# A nanobody interface with a PqqD family protein

The target is a PqqD family protein from Acidobacteriaceae.

Target sequence: MLTITPNLRSVVDHDGAVILDIPNNAMTTLNSTGAYVWERLERGMTLTAIVAELASETGTDEAVVAKDVDAFMEELKSKQLLAAF

Starting nanobody, numbered sequentially along the chain: QVQLQESGGGLVQAGGSLKLSCTASGLTFSSYTMGWFRQIARKKREFVASISSSGGSTNYLDSVKGRFIISRDDAKNTLYLQMNSLKPEDTAVYYCAAVRLGFGHNSPSNYDYWGQGTQVTVSS

All structures and binding outcomes here are computed, not measured.

## CDR2 and CDR3 at the target's surface

The first design combines Ser54Tyr and Arg100Tyr, and is predicted to leave the binder less able to bind. In the starting nanobody, CDR2's Ser54 hydrogen-bonds to target Glu75, while CDR3's Arg100 bonds to the backbone of target Asp15 and Leu30 and lies along Thr29, Leu30 and Asn31. The variant has no reliable pose, so neither substitution can be singled out. The starting sequence remains the incumbent, the best design so far.

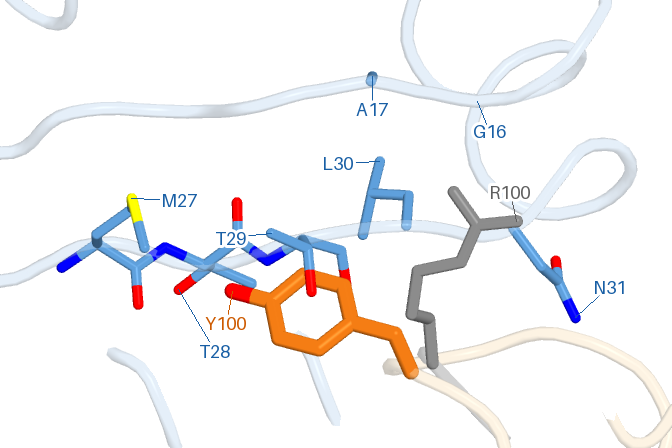
Arg100Tyr laid onto the earlier pose, with the old side chain gray, the new one orange, and target residues including Thr29, Leu30 and Asn31 blue. These views use one predicted model apiece and draw its polar contacts as dashes; the text goes by what most predictions agree on, which may be fewer bonds.

Ser54Ala with Gly102Ser is classed as affinity-reducing in the prediction. Alanine lacks the hydroxyl that bonds to target Glu75, and serine adds a side chain where glycine only grazes target Asn31, Thr33, Gly34 and Phe72. Either could matter, but the binder cannot be placed with confidence.

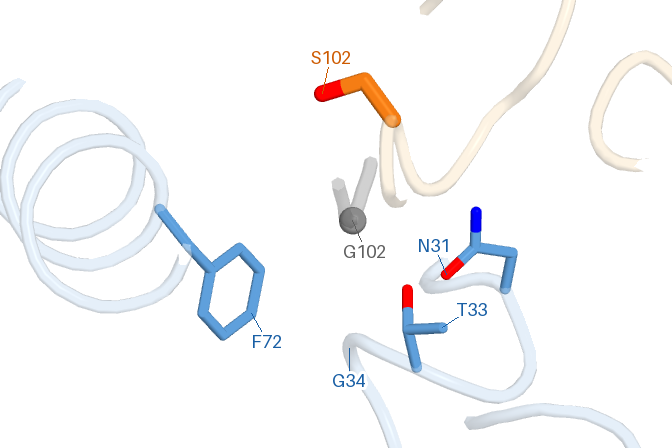
Gly102Ser laid onto the earlier pose, beside target Asn31, Thr33, Gly34 and Phe72.

After Arg100Tyr and Phe103Leu, the binder is expected to hold the target far more tightly than the incumbent does. Tyr100 keeps arginine's packing and loses its bonds to target Asp15 and Leu30, while its own backbone bonds to Asn31. Leu103 sits against target Thr33, Val37, Asp68 and Phe72, as phenylalanine does, but exchanges Leu54 for Val69.

Nearby, binder Leu101 gains packing against target Phe72 and Glu75, although hydrogen bonds from binder Ser30, Ser53 and Leu101 to target Lys79, Glu75 and Thr29, respectively, disappear. A better nonpolar fit may outweigh those losses. Both substitutions are carried forward.

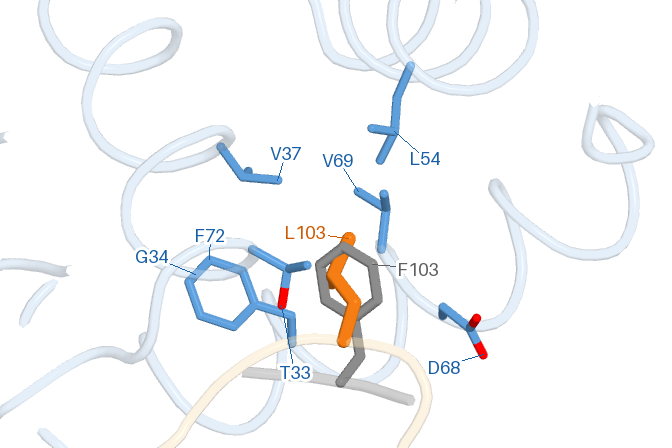
Phe103Leu among target Thr33, Val37, Leu54, Asp68, Val69 and Phe72.

## Around target Glu75, Lys79 and the strand

The Ser52Asn variant is predicted to be far less able to bind. The incumbent's Ser52 only brushes target Glu75, and the variant has no dependable pose, so the contacts do not explain so large a loss. There may be little room for the longer amide.

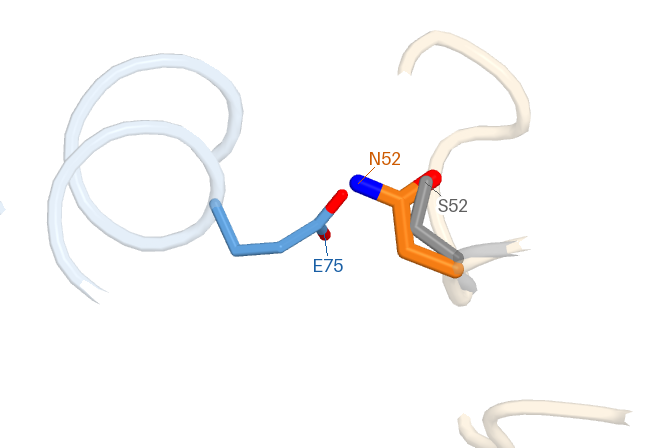
Ser52Asn laid onto the earlier pose, near target Glu75.

The prediction classes Ser31Gln with Ser53Thr as affinity-enhancing. In CDR1, Ser31 has no lasting contact, whereas the longer glutamine hydrogen-bonds to the backbone of target Met27 and Thr29, both in a strand. Thr53 keeps serine's bond to target Lys79 and adds one to Glu75, a helical turn away. Either gain may contribute, and both substitutions join the incumbent.

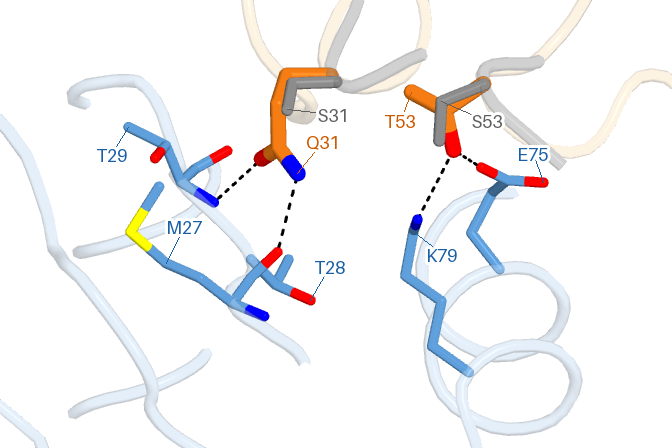
Ser53Thr and Ser31Gln with target Met27, Thr28, Thr29, Glu75 and Lys79.

With Gln31Phe and Thr53Asp, the modelled hold is far looser than the incumbent's. Phenylalanine cannot make glutamine's side-chain hydrogen bonds, and aspartate would bring negative charge toward target Glu75. The binder adopts a different pose, with Phe31 against target Thr33, Leu54, Val65 and Asp68, and Asp53 bonded to target Ser32 and Thr33. New contacts need not make up for the arrangement they replace.

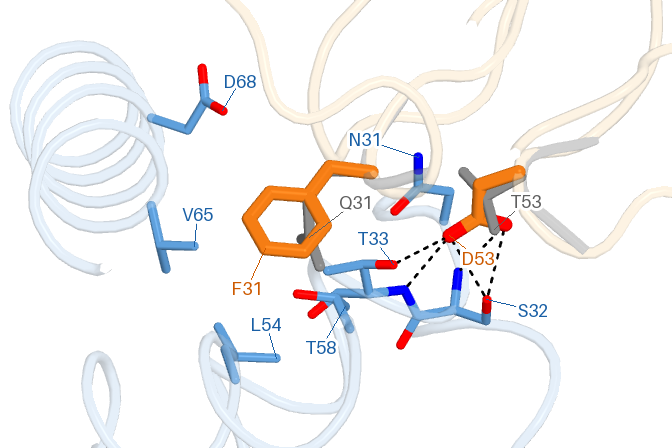
Gln31Phe and Thr53Asp, with the old binder laid onto the new pose, near target Ser32, Thr33, Leu54, Val65 and Asp68.

Thr53Ile together with Gly102Ala is expected to leave the binder much less able to bind. Isoleucine is branched like threonine but lacks the hydroxyl that bonds to target Glu75 and Lys79, while alanine adds a methyl near target Gly34 and Phe72. No trustworthy pose emerges, and the two effects cannot be separated.

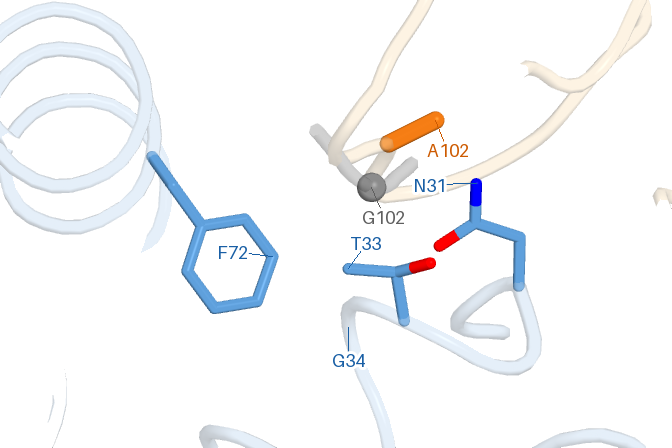
Gly102Ala beside target Asn31, Thr33, Gly34 and Phe72.

## CDR3 between the strand and the helices

The reversion Tyr100Arg is computed to be affinity-reducing. Arginine recovers its bonds to the backbone of target Asp15 and Leu30 and keeps tyrosine's packing partners, and binder Gln31 even gains a bond to target Thr29. These contacts do not explain the loss, though a flexible, charged side chain may cost more to immobilize and strip of water. This design isolates position 100 and supports keeping tyrosine.

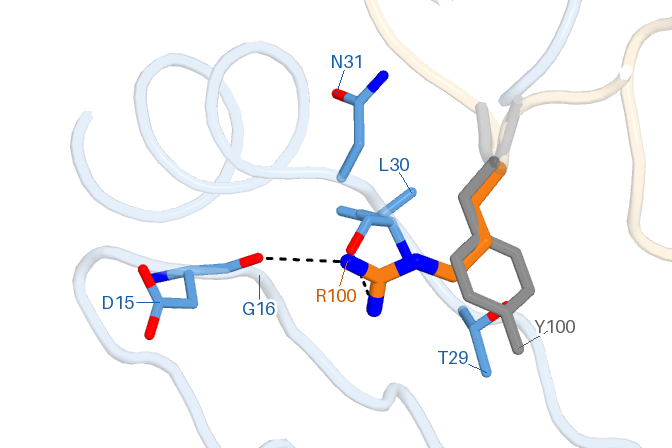
Tyr100Arg with target Asp15, Gly16, Thr29, Leu30 and Asn31.

After Leu101Tyr and Gly102Asp, the binder is predicted to hold on much more loosely than the incumbent. Leu101 nestles among target Leu30, Phe72, Glu75 and Lys79 and pairs its backbone with that of Asn31. A larger, more polar ring there, or a charge at the neighboring position, could disturb this fit, but the variant's placement is uncertain.

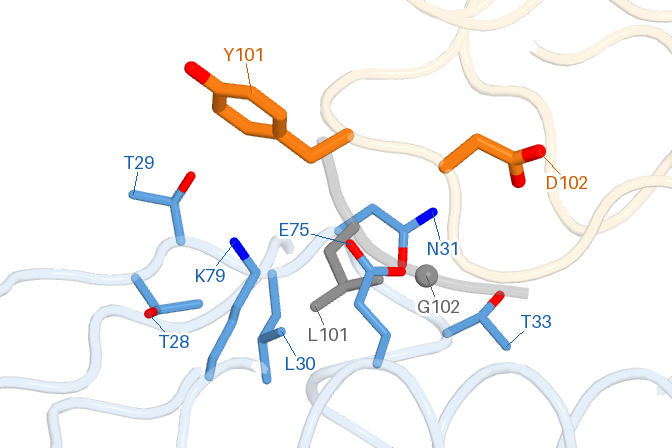
Leu101Tyr and Gly102Asp near target Leu30, Asn31, Thr33, Glu75 and Lys79.

Gly102Tyr alone is modelled as leaving the binder far less able to bind. Glycine makes only glancing contact with target Asn31, Thr33, Gly34 and Phe72, yet replacing it leaves no convincing pose. Its value probably lies in its small size or backbone freedom, which may let its neighbors settle against the target.

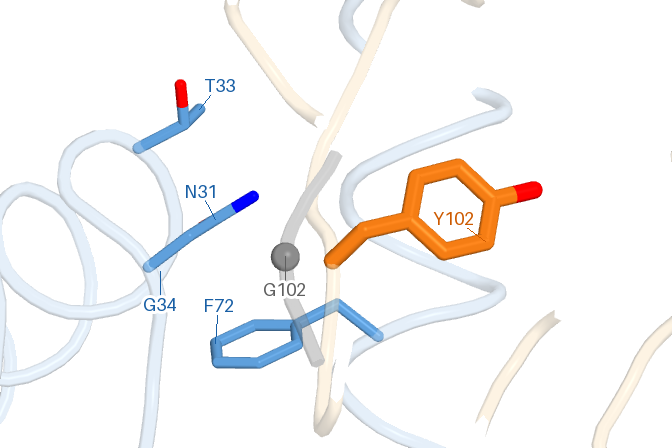
Gly102Tyr beside target Asn31, Thr33, Gly34 and Phe72.

Leu101Ile with Gly102Leu receives a predicted classification of strongly affinity-reducing. Isoleucine moves the branch point of the side chain that meets target Leu30 and Phe72, and leucine adds bulk at binder position 102. Again the pose is unresolved, which fits a need for glycine, although isoleucine's share is unknown.

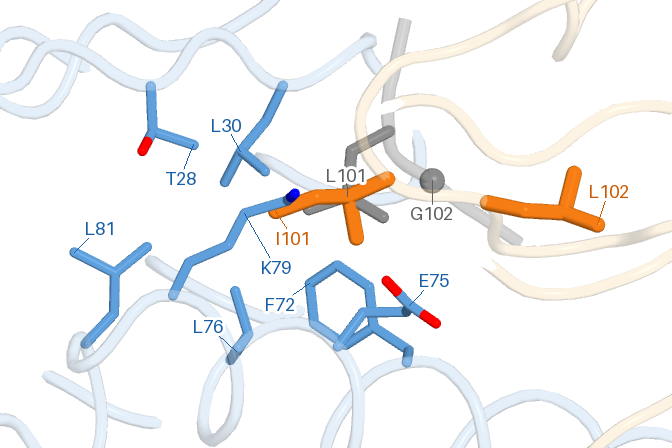
Leu101Ile and Gly102Leu with target Leu30, Phe72, Glu75, Leu76 and Lys79.

With Tyr100Arg and Leu103Arg, the expected grip is far looser than the incumbent's. Arg100 is already unfavorable alone, and Arg103 puts a charge where leucine meets nonpolar target Val37, Val69 and Phe72. Burying that charge plausibly adds to the loss, though there is no reliable pose to confirm it.

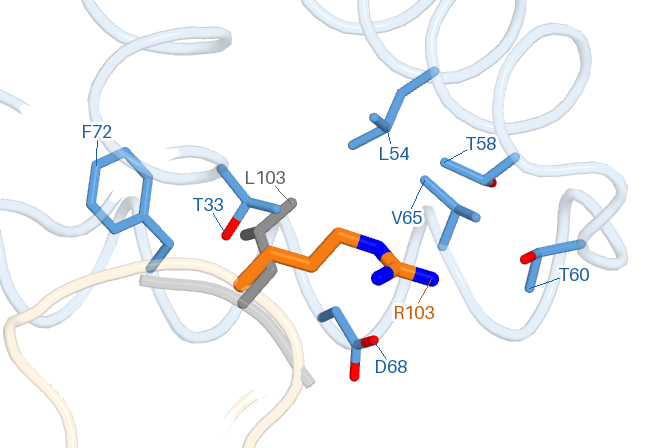
Leu103Arg with target Thr33, Leu54, Val65, Asp68 and Phe72.

The Gly104Phe variant is predicted to be better able to bind. Glycine scarcely reaches target Asp68, whereas phenylalanine rests against Thr33, Leu54, Val65 and Asp68, and its backbone hydrogen-bonds to Asp68. The ring appears to cover a partly nonpolar patch that glycine leaves unused, so two glycines in one loop can have quite different room to grow. Phe104 enters the incumbent.

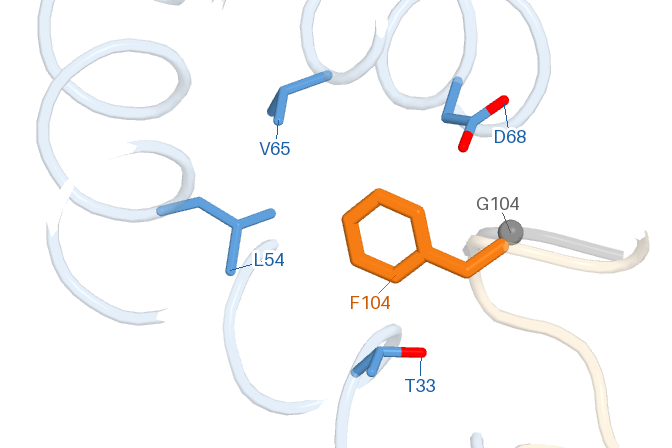
Gly104Phe with target Thr33, Leu54, Val65 and Asp68.

## Side chains facing the helices and the strand

Gln31Pro with Thr53Glu falls in the affinity-reducing class, by prediction. Proline gives up glutamine's bonds to target Met27 and Thr29. Glu53 forms a salt bridge with target Lys79 but also approaches the like-charged Glu75, which may offset the attraction. Binder Phe104 loses its backbone bond to target Asp68 as well, so the loss has several possible sources.

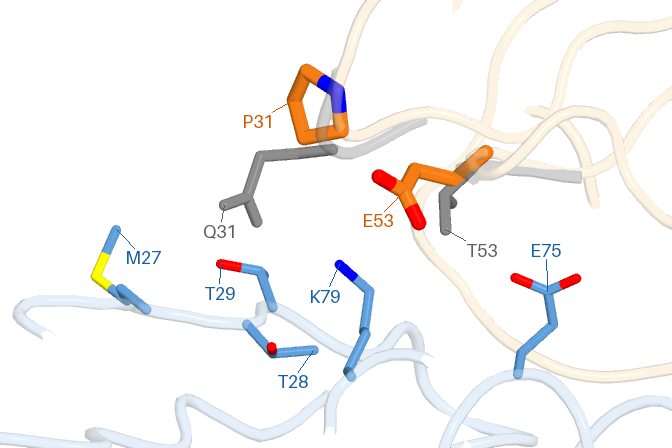
Thr53Glu and Gln31Pro with target Met27, Thr28, Thr29, Glu75 and Lys79.

After Thr53Arg, the computed hold is far weaker than the incumbent's. A positive charge might seem to suit target Glu75, but Lys79 lies alongside, and the variant finds no secure pose. Threonine probably fits this mixed pair because it is small and its hydroxyl can both donate and accept hydrogen bonds.

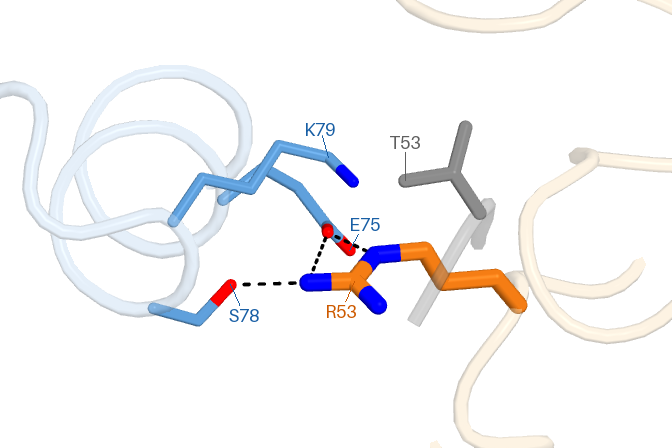
Thr53Arg near target Glu75, Ser78 and Lys79.

Leu101Phe with Phe104Tyr is expected to leave the binder less able to bind. Phe101 keeps leucine's contacts and adds target Thr28 and Leu76. Tyr104 still touches target Thr33 and Asp68 but loses Leu54, Val65 and the backbone bond to Asp68. Its hydroxyl may suit that patch poorly, or the larger Phe101 may shift the loop; neither is tested alone.

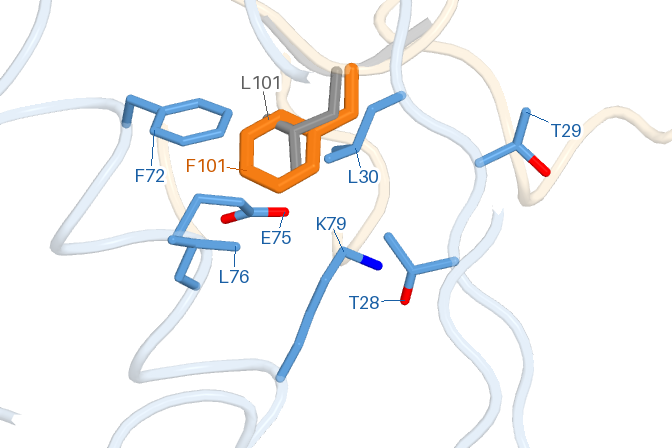
Leu101Phe among target Thr28, Leu30, Phe72, Glu75, Leu76 and Lys79.

Gln31Tyr with Tyr100Asn is predicted to be affinity-reducing. Binder Tyr31 leans on target Met27 in place of glutamine's hydrogen bonds to the strand. Asn100 retains tyrosine's partners and adds a bond to target Thr29, but offers a smaller packing surface. Either substitution could be responsible, and the incumbent stands.

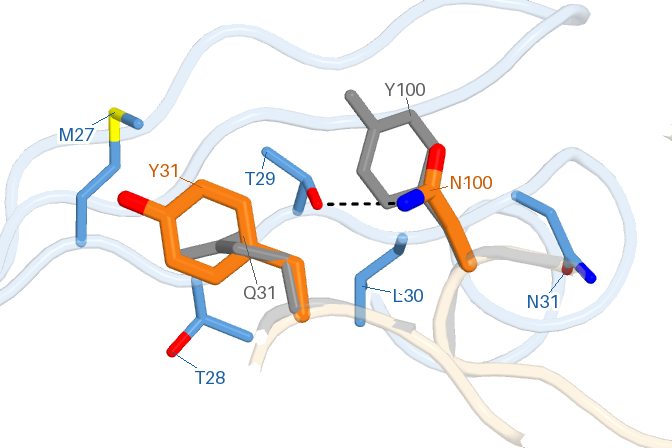
Tyr100Asn and Gln31Tyr along target Met27, Thr28, Thr29, Leu30 and Asn31.

## The whole interface

The best design overall carries Ser31Gln, Ser53Thr, Arg100Tyr, Phe103Leu and Gly104Phe. It is predicted to bind far better than the starting nanobody, and its interface is modelled with confidence.

Final sequence: QVQLQESGGGLVQAGGSLKLSCTASGLTFSQYTMGWFRQIARKKREFVASISTSGGSTNYLDSVKGRFIISRDDAKNTLYLQMNSLKPEDTAVYYCAAVYLGLFHNSPSNYDYWGQGTQVTVSS

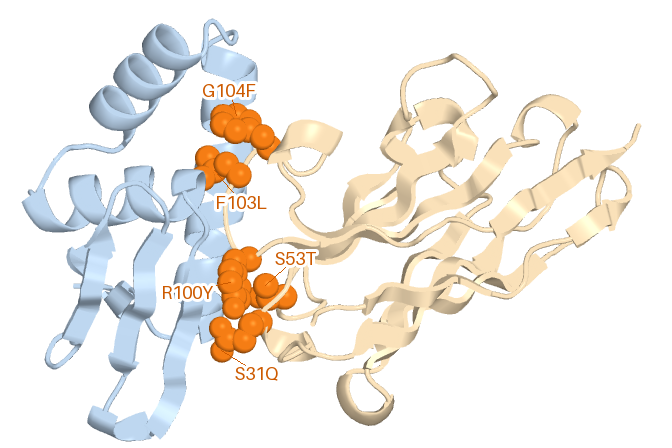
The final complex, with the target pale blue, the binder pale orange and the side chains that differ from the start as orange spheres.

The predictions favor a largely hydrophobic CDR3 whose backbone hydrogen-bonds to target Asn31, Thr33 and Asp68. Binder Val99 and Tyr100 meet the target's strand and the loop after it, leucines at 101 and 103 both contact target Phe72, and Phe104 covers target Leu54 and Val65. Position 102 is best left as glycine: every design replacing it fares worse, though only tyrosine is tested alone.

Around this core, the predictions favor neutral hydrogen-bonding side chains: glutamine at binder position 31 to reach the strand's backbone, and the small hydroxyls of Ser52, Thr53 and Ser54 for target Glu75, with Thr53 also reaching Lys79. They argue against asparagine at 52 and arginine at 53 or 100. On the weaker evidence of paired substitutions, they also discourage losing the hydrogen bonds at 31 or 54, acidic or nonpolar residues at 53, replacing Leu101, a charge at 103 and tyrosine at 104.